The starting design is a nanobody modelled against an MxaD family protein from a Gammaproteobacteria bacterium. It sits with its CDR3 loop spread over a target helix and the neighboring strand and loops, while CDR1 and CDR2 make smaller contacts.

Target sequence: MEKIKEIKELIYPASSVWSIISDISRCDWVPGVESIELEGNKRVFKMQGMGRLVEEILSCDNDEMKLTYSAIETIAPISHHLATIKLTERDDKTIFEWSTEIDPPEFSDAIRQGMLASLDKLEEVLKNT

Starting nanobody: EVQLVESGGGLVQPGGSLRLSCAASGFAFSSYAMSWVRQAPGKGLEWIGRITTNGNTDYNPSLESLVTISRDNSKNTLYLQMNSLRAEDTATYYCARIALSFENNVFKIYMDVWGQGTTVTVSS

A model of the two together, with the target as the first chain:
Amino acid sequence: MEKIKEIKELIYPASSVWSIISDISRCDWVPGVESIELEGNKRVFKMQGMGRLVEEILSCDNDEMKLTYSAIETIAPISHHLATIKLTERDDKTIFEWSTEIDPPEFSDAIRQGMLASLDKLEEVLKNT
Amino acid sequence: EVQLVESGGGLVQPGGSLRLSCAASGFAFSSYAMSWVRQAPGKGLEWIGRITTNGNTDYNPSLESLVTISRDNSKNTLYLQMNSLRAEDTATYYCARIALSFENNVFKIYMDVWGQGTTVTVSS
């Protein structure tokens, strides 16, 4: 198992960033995803290159601005996935922390690159909001 | 050294059955999804199917009635059961390890380690 952590300062209020992250069906910030369907505490979508995924939302804490989720159905060759996004407000800016647990550890670089690409697209979305 | 070694190929009559094995070494076999691919003489590669770490399978629709993929994680071994074999099933059969990359904003699922293959000849 490998643990990934990406930390990024975003020049936007945490409430603005959280309004995007906590809207769990919103995918305009995720590369290769065109729509998300909600089924209870699960989100179901197709991701370019990986096909259909199901993610379970384990918790969404608005007071702490913390979202925890796991890929529970995927054709991707991963056997463990657990992710957390945590926002902290600093002087009208946001500290965005994204932690992910991955097995097998050999695929952590691919997952990290996907996370970084999503962060870049998130900044584009925020700029246009 | 990461290795995959296929075995169990040979000559079989039409309508016969054959089970191929793929012995894995040098990596955590139980943590990887695995695949079977074949190549008929003078043809391109044809994907047969895959098996996840948990034993779930997905097959090429044109072959799914003829093949069954299974795995024994305690023996680090992947299997391909083939039934009702036809002359067109004559091919070299490869096992492969499935991997994941991220390139040009797209995830890619691909086969990164291949065995040398085992040859199956279906002939009377």

Residues are numbered sequentially along each chain, without an antibody scheme. In CDR3, L100, F102, F107 and I109 cover a largely nonpolar surface that includes target M50, P77 and A110. Binder Y32 hydrogen bonds to target E106, and binder R50 to the backbone of target I75. Both chains have an F107. Every structure and outcome here is a computational prediction, not a laboratory measurement.

The first candidate makes two CDR3 substitutions, F to V at position 107 and I to N at position 109. The phenylalanine touches target M47, M50, A110, I111 and G114, and the isoleucine meets target M50, I75 and P77. The predicted effect is strongly negative. The binder can no longer be placed reliably, probably because so much nonpolar surface is gone, though the substitutions cannot be judged separately.

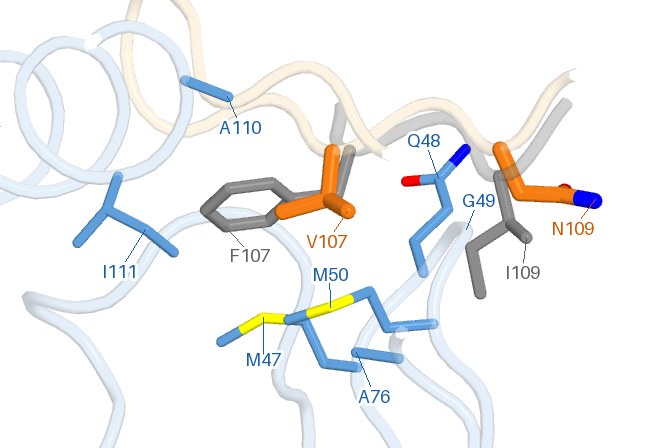
F to V at position 107 and I to N at position 109, overlaid on the earlier pose, with old side chains gray, new ones orange, and target residues including M47, M50 and I111 blue. Dashes in these pictures mark polar contacts in a single prediction; the description keeps to bonds found in a majority of the models.

In CDR1, Y to F at position 32 removes the hydroxyl from a ring that lies against target P104 and F107 and hydrogen bonds to E106. This brings a predicted gain and becomes the working design. The phenylalanine touches all three residues, which suggests that the ring matters more than the hydrogen bond. Elsewhere, binder L100 loses target A110, and binder I109 loses target M50.

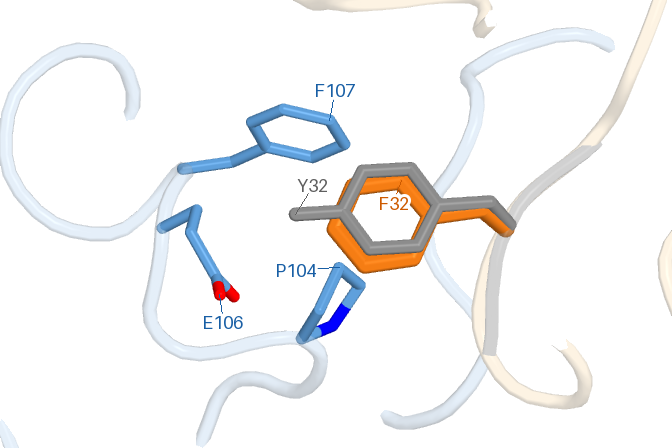
Y to F at position 32, beside target P104, E106 and F107.

Next come F to T at position 102 and V to T at position 106. The ring lies along target A110, Q113, G114 and A117, while the valine touches target Q48. The pair is computed to be very unfavorable, and the pose becomes uncertain. Small alanine and glycine residues leave room on the helix for a broad ring, which threonine probably cannot replace, although the other substitution may contribute.

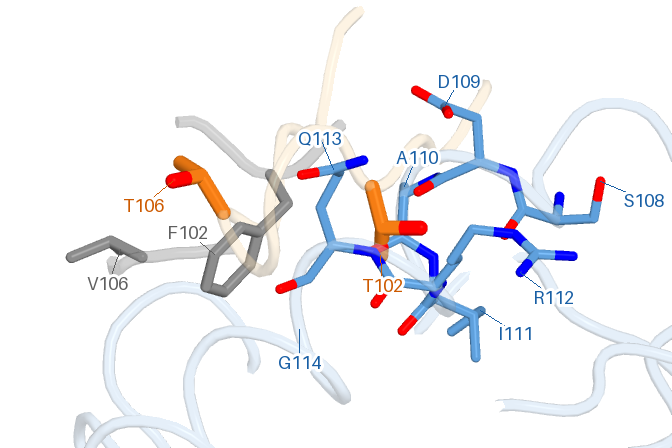
F to T at position 102 and V to T at position 106, overlaid on the earlier pose near target A110, Q113 and G114.

F to L at position 32 puts an aliphatic side chain in place of the ring touching target P104, E106 and F107. The predicted effect is negative. Leucine keeps the first two contacts but misses target F107, as binder A99 now does, and binder L100 and I109 leave target P77. New contacts with target A110 and P31 apparently do not compensate. A flat ring seems to fit better.

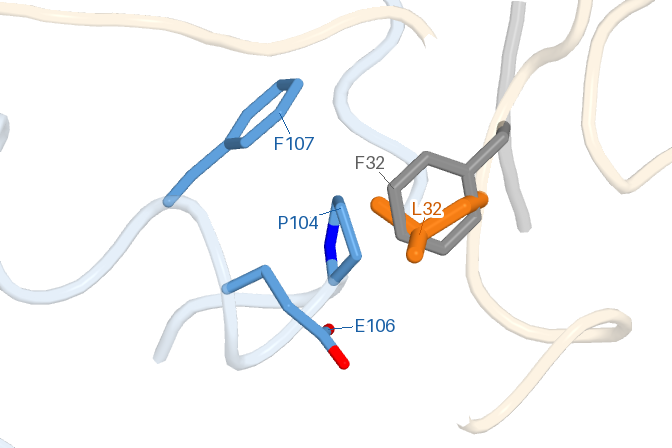
F to L at position 32, with target P104, E106 and F107.

Binder L100 rests against target P77 and F107, and the next candidate changes L to N at position 100. A large predicted loss follows, with no dependable pose to inspect. Asparagine is close to leucine in size, so the likely cost is a polar amide among nonpolar neighbors.

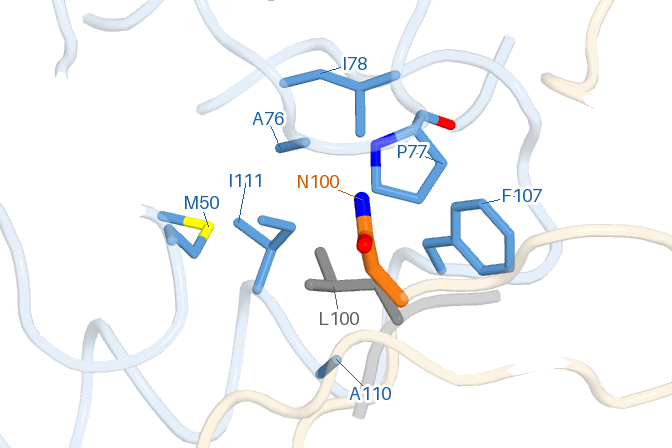
L to N at position 100, overlaid on the earlier pose near target P77, F107 and I111.

Another candidate combines T to L at position 52, in CDR2, with I to Y at position 109. The threonine has no consistent partner, and the isoleucine touches target I75 and P77. The predicted effect is positive, and both substitutions join F32 in the working design. L52 reaches target P77 and S79, while Y109 lies against target A76 and P77. Binder S31, R50 and T53 pick up contacts too, although F32 leaves target P104 and F107, and A99 loosens from the latter. Enclosing P77 more fully may explain the gain, but neither substitution can take sole credit.

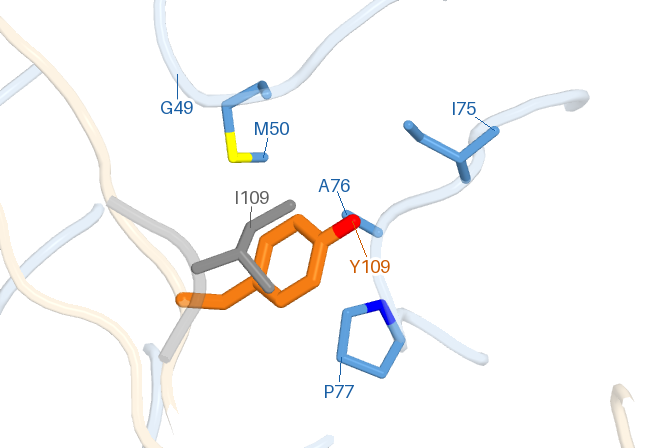
I to Y at position 109, near target I75, A76 and P77.

F to N at position 102 now changes only the ring that covers target A110, Q113, G114 and A117. This is computed to be highly unfavorable. No trustworthy placement emerges, as with the earlier pair containing threonine here, which strengthens the inference that this helix face needs a large nonpolar partner.

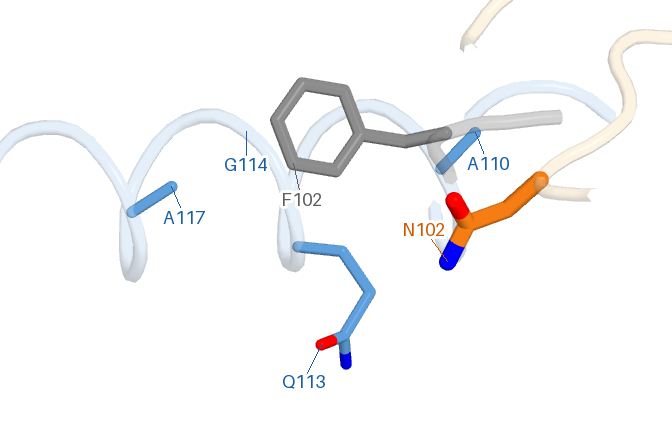
F to N at position 102, overlaid on the earlier pose beside target A110, Q113, G114 and A117.

With R to M at position 50, the binder swaps an arginine that hydrogen bonds to the target I75 backbone and touches P77. The result is a predicted loss. Methionine finds no lasting contact, and binder L52 and T53 let go of target S79, even as F32 regains target P104 and F107. The arginine's hydrogen bond, which methionine's side chain cannot donate, may hold CDR2 in place.

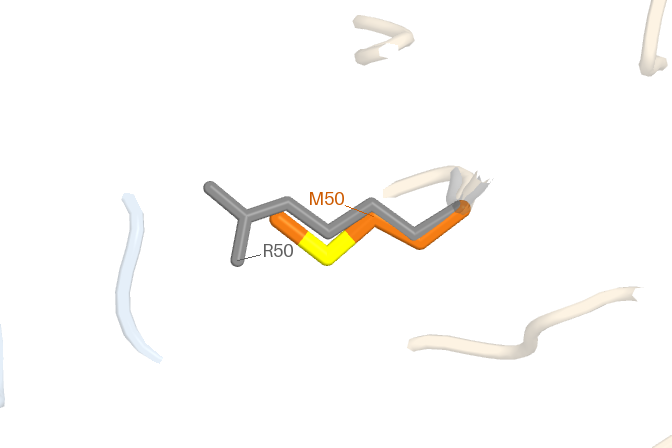
R to M at position 50, with the old binder overlaid on the new pose and no target residue close enough to draw.

The next pair is F to D at position 32 and V to T at position 106, where the current residues touch target E106 and Q48, respectively. Its predicted effect is sharply negative. Both contacts persist, but the aspartate puts a negative charge near that of E106. Repulsion is a plausible cause despite a new salt bridge from binder R97 to the same glutamate, though the threonine's share is unknown.

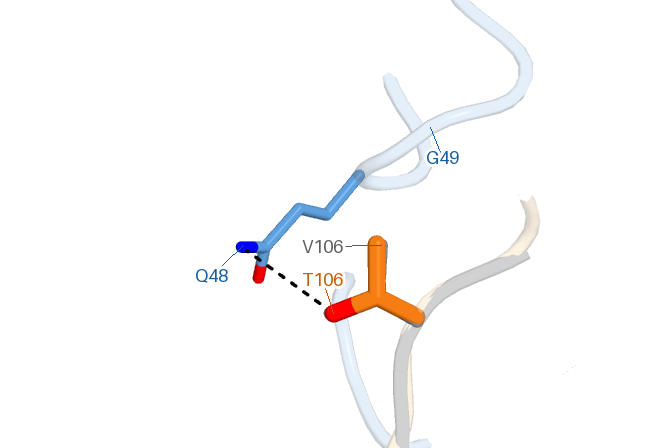
V to T at position 106, beside target Q48 and G49.

R to Q at position 50 arrives together with F to W at position 107. The arginine holds target I75 and P77, and the phenylalanine sits among target M47, M50, A110, I111 and G114. Together they give a large predicted loss. Tryptophan keeps those neighbors and adds target G49, whereas glutamine has no stable partner and binder L52 leaves target P77 and S79. Losing the arginine probably hurts again, and the bulkier ring may add to the cost.

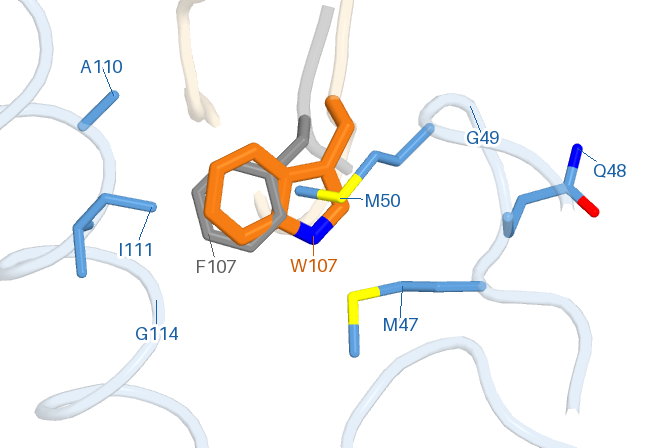
F to W at position 107, among target M47, G49, M50, A110 and I111.

On its own, R to V at position 50 puts a short, branched residue where arginine reaches target I75 and P77. It is computed to be unfavorable. Valine does not engage the target, and binder L52 again loses both partners. All three replacements drop the backbone hydrogen bond, pointing to arginine's reach and donor groups as the useful features.

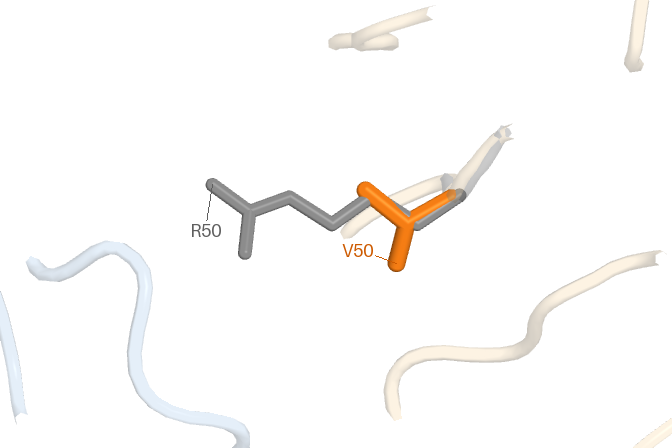
R to V at position 50, with the old binder overlaid on the new pose and no target residue within drawing range.

Back in CDR3, N to G at position 105 removes a side chain that touches target P31. The predicted loss is large. Glycine only grazes the proline, a small change in contacts that hardly explains the size of the effect. Added loop flexibility is one possibility.

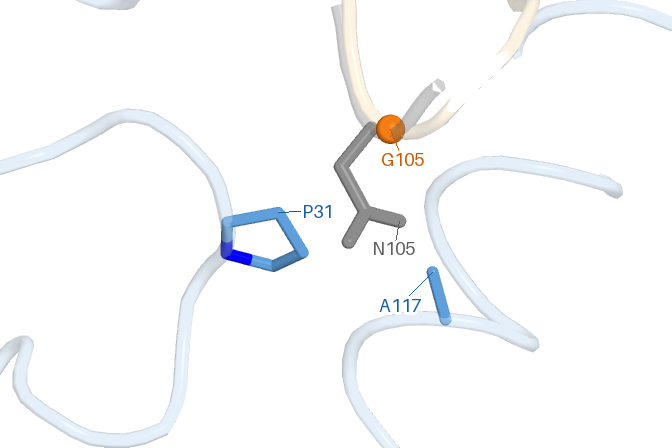
N to G at position 105, with target P31 and A117.

L to I at position 100 moves the branch point of a side chain that now touches target F107, A110 and I111. The predicted effect is strongly negative. Isoleucine keeps the first two but misses I111, and binder A33 loses target P77. Taken with the asparagine result, this suggests that the site needs leucine's shape as well as its nonpolar character.

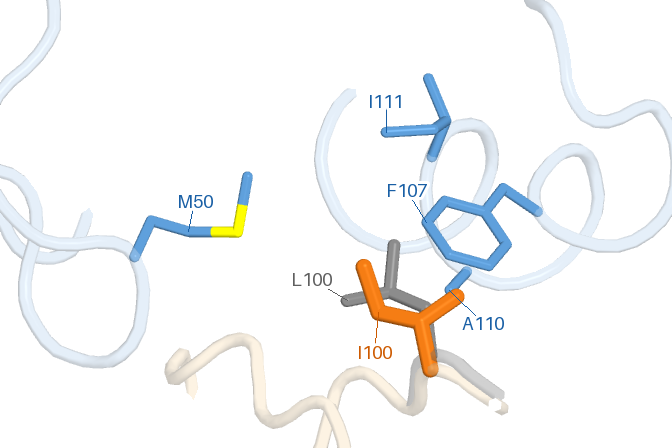
L to I at position 100, near target F107, A110 and I111.

In CDR1, A to V at position 33 enlarges a small residue resting on target P77. This is computed to be favorable, and valine enters the working design. It keeps P77 and also reaches target P104, while binder I98 gives up its contact with P77. The added methyl groups probably fill space between the two prolines.

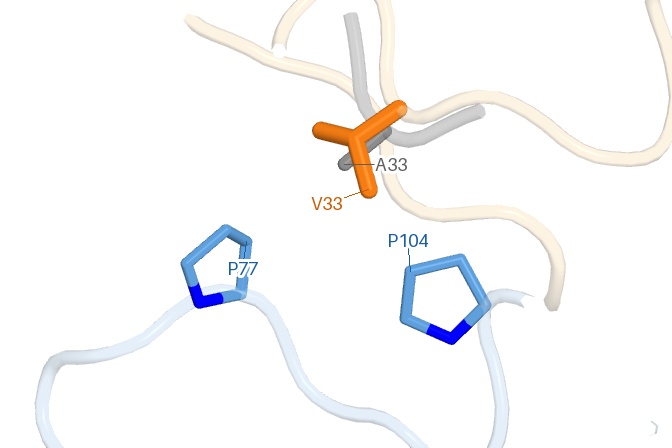
A to V at position 33, with target P77 and P104.

A further candidate pairs A to M at position 99 with N to V at position 105. The alanine only brushes target E106 and F107, and the asparagine touches target P31. The outcome is a large predicted loss. Methionine makes fuller contact with E106 and F107, and valine retains P31, but binder S31, V33 and R50 lose target P105, P104 and P77, respectively. The added bulk may displace the other loops, or CDR3 may depend on the asparagine for its shape.

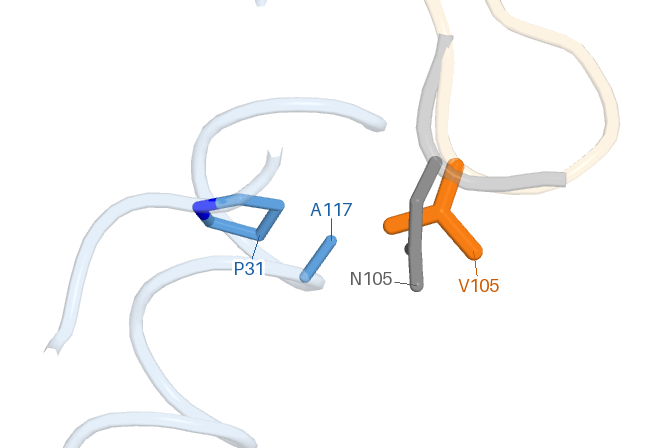
N to V at position 105, beside target P31 and A117.

The best design overall carries Y to F at position 32, A to V at position 33, T to L at position 52 and I to Y at position 109. It shows a large predicted gain over the start, and its interface is modelled with confidence.

Final nanobody: EVQLVESGGGLVQPGGSLRLSCAASGFAFSSFVMSWVRQAPGKGLEWIGRILTNGNTDYNPSLESLVTISRDNSKNTLYLQMNSLRAEDTATYYCARIALSFENNVFKYYMDVWGQGTTVTVSS

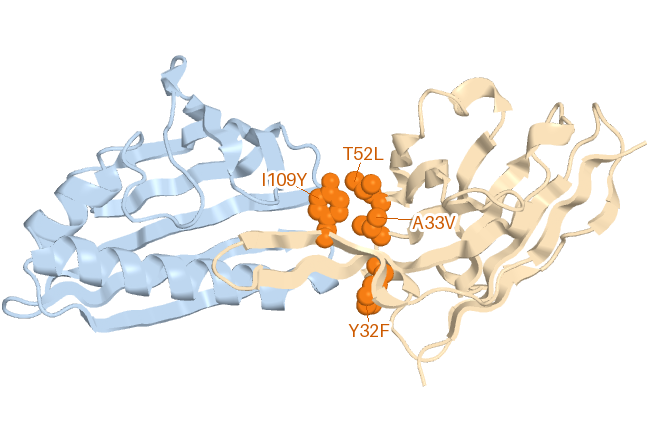
The whole final complex, with the target pale blue, the binder pale orange and the side chains that differ from the start as orange spheres.

Against this target, the predictions favor a nonpolar CDR3 core: leucine at binder position 100 reaching target I111, phenylalanine at 102 along the helix, and probably phenylalanine at 107 against target M47 and M50. Around target P77, they favor valine at binder position 33, leucine at 52 together with tyrosine at 109, and arginine at 50 to bond with the target I75 backbone. Phenylalanine fares best of the residues tried at binder position 32, and asparagine is worth keeping at 105. The predictions argue against small polar residues in the core, isoleucine at 100, glycine at 105 and replacing the arginine at 50. Less certainly, since each came with another substitution, they also discourage a negative charge beside target E106 and extra bulk at binder position 99.